Q: The target is a DUF3703 domain-containing protein from Betaproteobacteria: MTPGSQRAMAFAAAMAEARHHLAAAQPMAAMPLLQRAHVLGQRDIGLHLRVHLLMLRAAWALRDGRELRGQLLRLVLTPIGHLSGRLPLGNIGTSDVSPFEPMALPPDMAHLLHDDKP

The starting design is a 93-residue minibinder: DFIEYFARRSRRSGGSRRSRELRRRLVRAYRRALRLRDAEPSAANRRELPEVAAELYRLRRYHRRYLGGNDPDFRRAFDELQHVLFAAQGRLA

How does it sit on the target?

A: Every structure and outcome here comes from computation, not from a binding measurement. The binder uses its third and fourth helices. On the third, A53, A54, Y57 and R58 cover a patch made of target M28, M31, P32 and L62. Y57 also hydrogen-bonds to target D64, while binder R64 forms salt bridges with target D64 and D96. On the fourth, R75 pairs with target E101, and F86 rests against target Q35, R36, P106 and M109.

Q: The first round tries F86W, on the fourth helix. What happens?

A: It is predicted to bind much more tightly. Tryptophan keeps the phenylalanine's packing, reaches target I92 and adds a hydrogen bond to the backbone of target P32. The site seems to suit a larger ring with an NH to donate. W86 enters the parent sequence, the best design so far, on which each round builds.

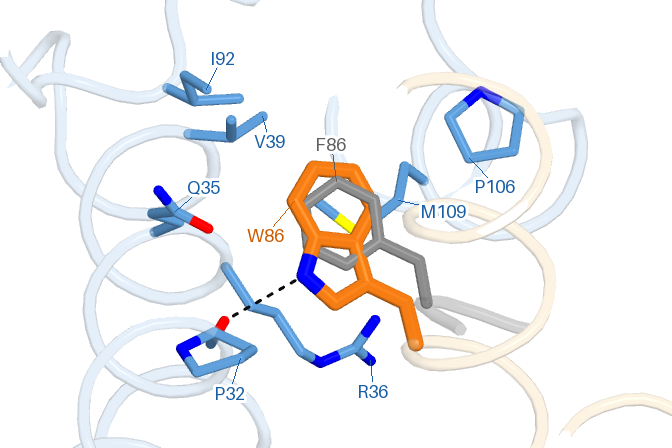
F86W near target P32, R36, I92 and M109, with the old side chain gray, the new one orange and target residues blue. These views use one predicted model apiece and draw its polar contacts as dashes; the discussion ignores those that don't recur across predictions.

Q: What about R64H, R75M and Q89R together?

A: They come out far behind in the prediction, with no reliable placement of the binder. R64 and R75 had supplied salt bridges to target D64, D96 and E101, and Q89 lay against target L33. Losing those charge pairs is a plausible cause, though no single change can be blamed.

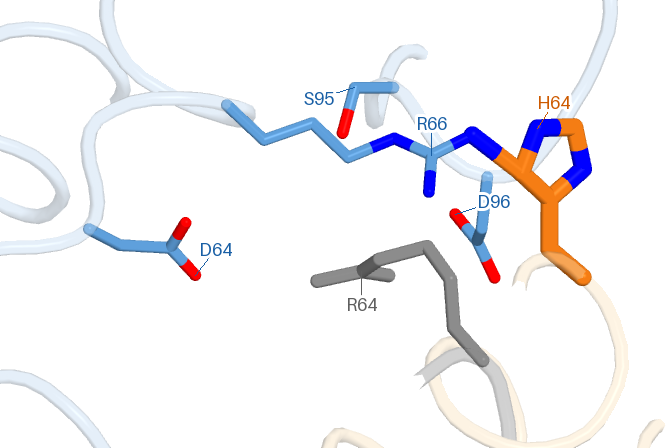
R64H with target D64, R66, S95 and D96.

Q: And Y57F, on the third helix?

A: The calculation strongly disfavors it and settles on no dependable complex. Phenylalanine could still cover target M28 and L62, but lacks the hydroxyl that bonds to target D64. That suggests the ring's polar group matters here.

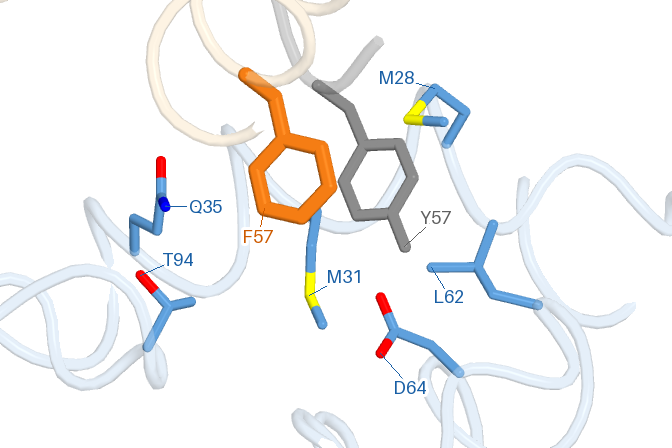
Y57F among target M28, M31, L62 and D64.

Q: How does Y57W fare?

A: It is predicted to weaken binding. The larger ring keeps target M28 and L62 and adds M31 and E67. However, the hydrogen bond to target D64 goes, as does binder R64's salt bridge to that residue. The extra packing apparently fails to cover those losses.

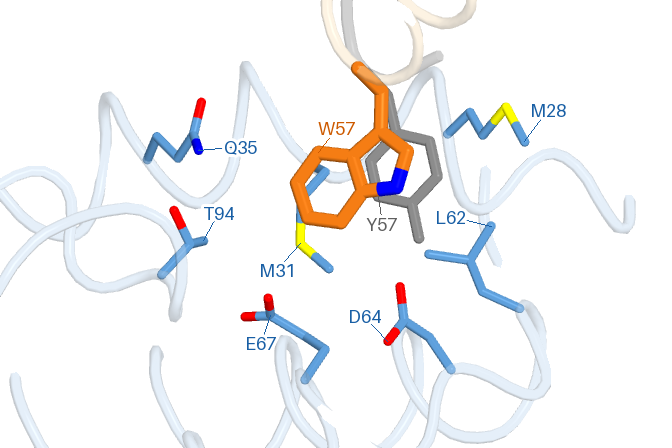
Y57W among target M28, M31, L62, D64 and E67.

Q: What does Q82W do on the fourth helix?

A: It is predicted to be very damaging. The glutamine only grazes target P32 and Q35, and with tryptophan the binder has no convincing position. The gap may be too small for so bulky a ring.

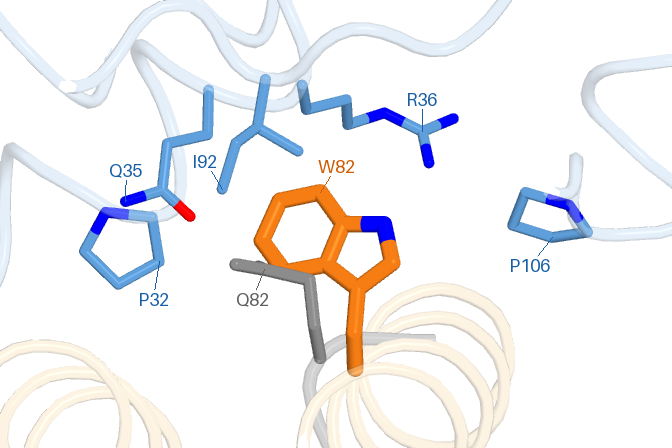
Q82W near target P32, Q35 and I92.

Q: What comes of R60Q, on the third helix?

A: It falls far behind in the prediction. Arginine lay against the acidic target D96, whereas glutamine hydrogen-bonds to target Q35. Other contacts shift too: binder R61 gains a salt bridge to target D64, and Y57 trades that partner for target E67. W86 loses its bond to target P32, and P50 leaves target H21. This rearrangement may cost more than the new bonds return.

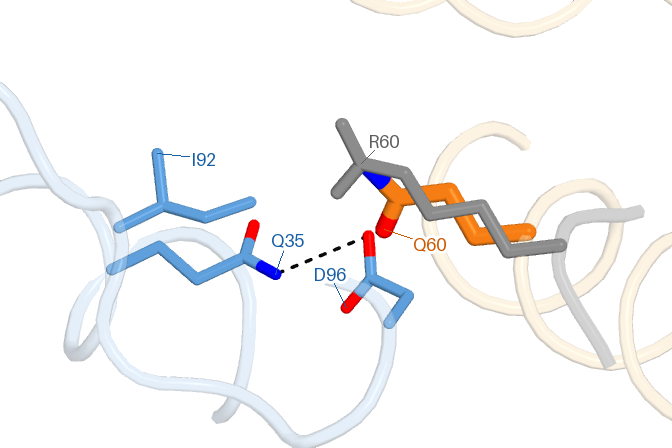
R60Q with target Q35, I92 and D96.

Q: What if Y57W is combined with Q82L?

A: The pair is favored by the calculation, and both join the parent sequence. W57 contacts target M28, M31, L62, E67 and now T94. Where Q82 made only glancing contact, leucine packs against target P32 and I92. Since Y57W alone was disfavored, Q82L makes the difference in this background, probably by filling a nonpolar gap without tryptophan's bulk.

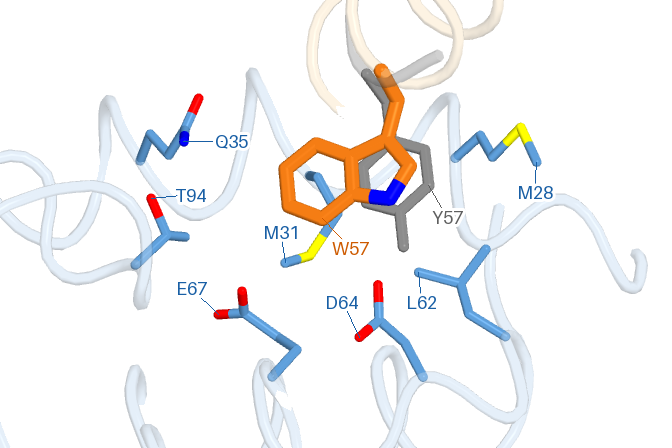
Y57W with target M28, M31, L62, E67 and T94.

Q: How is R60H judged?

A: The design is predicted to bind far more weakly, and no trustworthy arrangement emerges. In this parent sequence, R60 forms a salt bridge with target D96. Histidine is shorter and mostly uncharged, so it probably cannot replace a pairing that this version of the interface relies on.

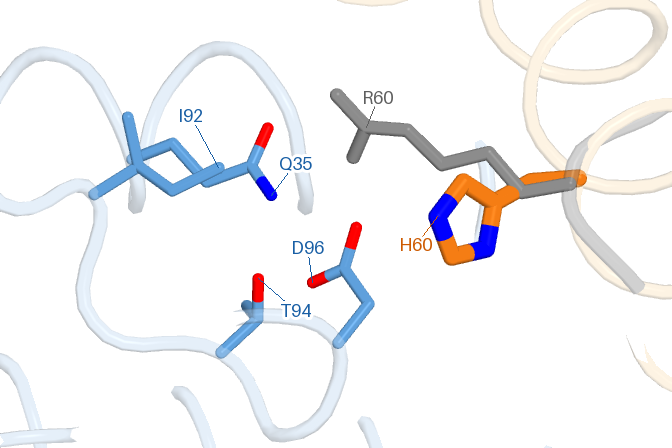
R60H laid onto the earlier design's pose, near target Q35, I92, T94 and D96.

Q: And P50S, earlier in the third helix?

A: It is predicted to be tolerated, with no real gain, so P50 stays. Proline rests on target H21, while serine only brushes target H21 and A29. That contact seems to contribute little.

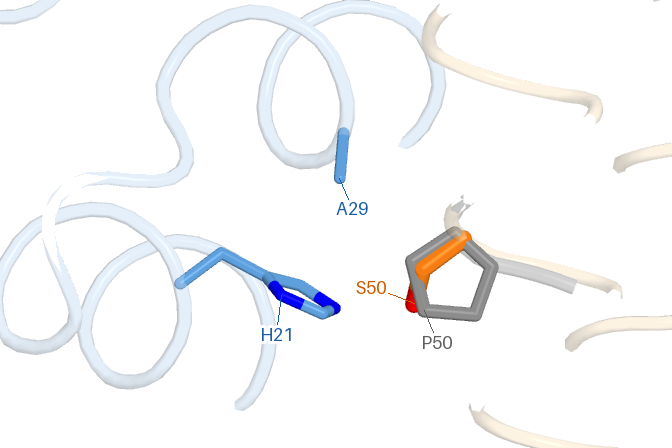
P50S beside target H21 and A29.

Q: What about V27A, on the second helix?

A: The prediction is essentially unchanged, and V27 is kept. Neither side chain has a lasting contact with the target, so trimming it takes nothing from the interface.

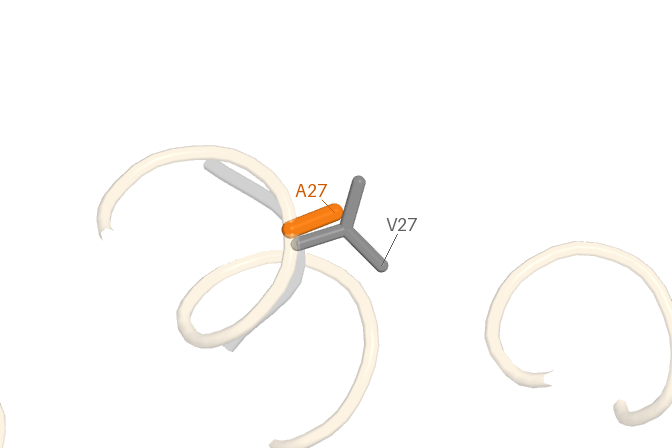
V27A, with no target residue close enough to be drawn.

Q: How do P50D, A54L and W86F do together?

A: They are heavily disfavored by the calculation, which yields no credible complex. W86F gives up the ring that reached target I92 and bonded to P32. A54L puts a bigger side chain against target M28, and P50D puts a charge by target H21. The first round makes W86F a suspect, but the others may contribute.

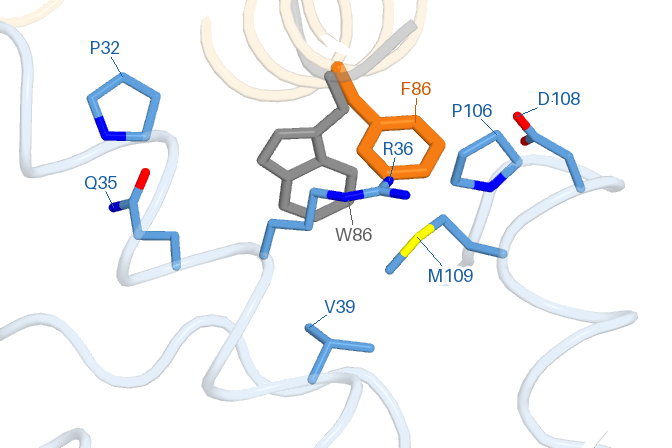
W86F laid onto the earlier design's pose, near target P32, Q35, R36 and M109.

Q: What happens with G90P, near the binder's C-terminus?

A: It is predicted to be advantageous and becomes part of the parent sequence. Glycine has no consistent target contact, and proline only skims target R36, which hardly explains the gain. A stiffer backbone at the end of the fourth helix is one possible reason.

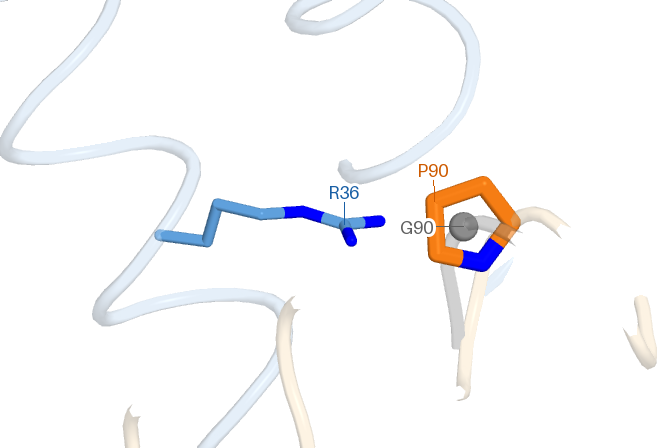
G90P beside target R36.

Q: And P90L at the same position?

A: Leucine comes out behind in the prediction. It grazes target D108 as well as R36, but packs firmly on neither. This fits the idea that proline helps through backbone shape, and P90 remains.

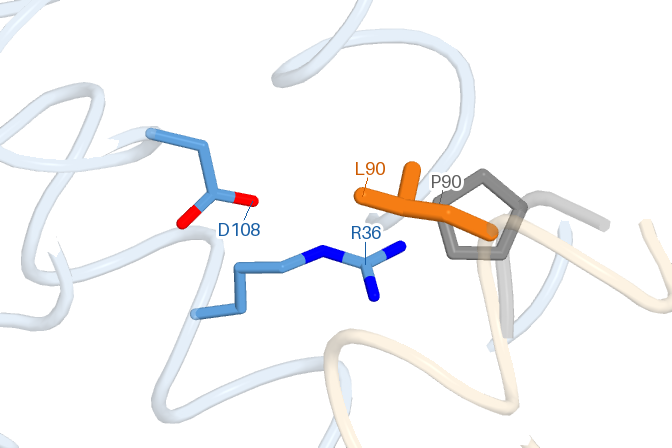
P90L beside target R36 and D108.

Q: What do E4F, R60H and D79L do as a set?

A: They are predicted to strengthen binding, and all three enter the parent sequence. Position 4, on the first helix, stays clear of the target. H60 still lies against target D96, without the salt bridge. D79 scarcely reached target M103, whereas leucine packs on both M103 and I92, a better chemical match for those nonpolar side chains.

Elsewhere, binder A54 gains target A29, and L82 loses target I92. W57 leaves target L62 and E67, meets P32 and hydrogen-bonds to Q35. R60H alone was strongly disfavored in an earlier parent sequence, so its effect appears to depend on context. L79 may be compensating, but no variant isolates it.

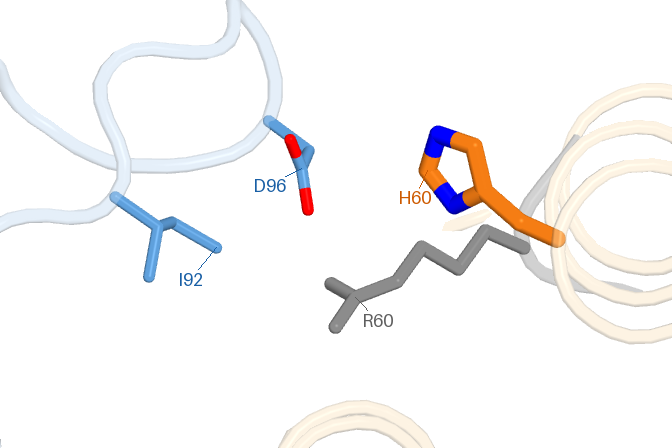
R60H with target I92 and D96.

Q: What about I3V, F6Y and L49A?

A: They come out about level in the prediction and are not carried forward. None of these positions, on the first and third helices, holds a contact with the target before or after. Binder A53 gains target A29 and P90 settles against target R36, while Q89 loses a hydrogen bond to target E17, with little net effect.

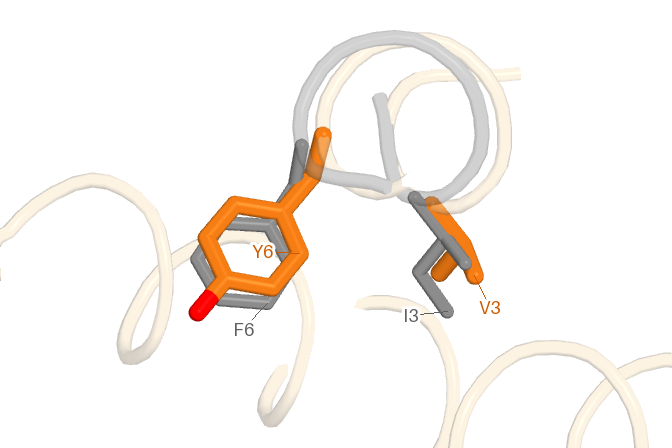
I3V and F6Y, with no target residue near enough to be drawn.

Q: How do A54L and A87E fare?

A: The pair is predicted to weaken binding sharply, leaving the binder without a reliable placement. A54 fits against target M28 and A29, where leucine may be too large. A87 lightly touches target D108, which could repel a glutamate. Either change, or both, could be responsible.

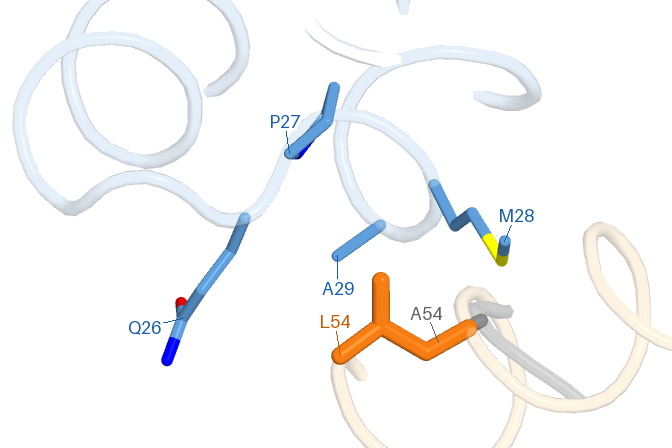
A54L laid onto the earlier design's pose, near target Q26, P27, M28 and A29.

Q: And E40D, P50D and W86F?

A: The calculation disfavors them. Position 40, in a binder loop, stays off the target, and D50 adds a hydrogen bond to target H21. F86 keeps target Q35, R36, P106 and M109, but loses V39, I92 and the hydrogen bonds to P32 and R36. Among other shifts, binder Q89 swaps target E17 for R36. The smaller ring is the likeliest cause, given the first round, though it is not isolated here.

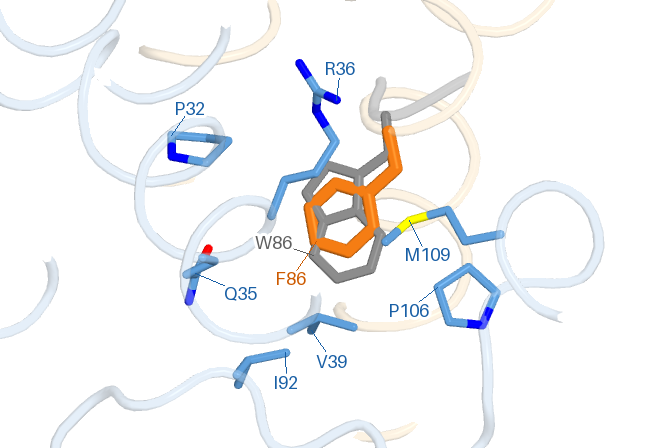
W86F among target P32, Q35, R36, V39, I92, P106 and M109.

Q: Which design is best overall?

A: The one carrying E4F, Y57W, R60H, D79L, Q82L, F86W and G90P. It has a confidently modelled interface and is predicted to bind much more tightly than the start.

Its sequence is: DFIFYFARRSRRSGGSRRSRELRRRLVRAYRRALRLRDAEPSAANRRELPEVAAELWRLHRYHRRYLGGNDPDFRRAFLELLHVLWAAQPRLA

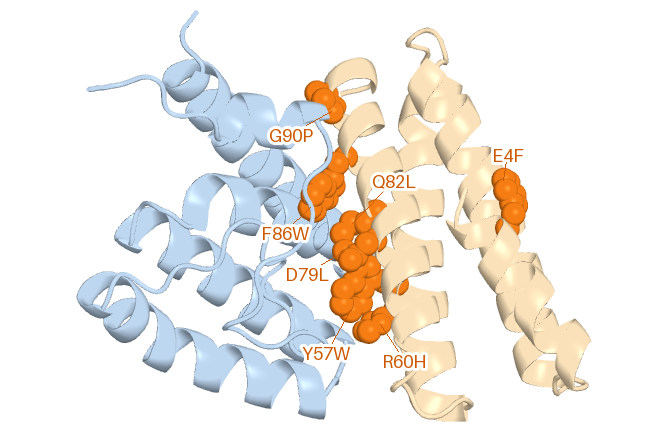
The final complex, with the target pale blue, the binder pale orange and side chains that differ from the start as orange spheres.

Q: What does this target want from a binder?

A: The predictions most clearly favor tryptophan at binder position 86, packed among target Q35, R36, V39, I92, P106 and M109 and bonded to the backbone of P32. They favor leucine at 82 against target P32 and, less certainly, at 79 against target I92 and M103. Position 57 appears to need an aromatic ring that can hydrogen-bond, with tryptophan favored only once L82 is present. Proline is preferred at 90.

Around this core, the best design keeps binder R61 and R64 paired with target D64, R75 with target E101, and a small alanine at 54. Position 60 is safest as arginine beside target D96, since histidine is favored only alongside other changes.

The predictions argue against phenylalanine at 57 or 86, tryptophan at 82, glutamine at 60 and leucine at 90. More tentatively, because these changes come only in combinations, they discourage enlarging 54, placing an acid at 87 near target D108, or removing the arginines at 64 and 75.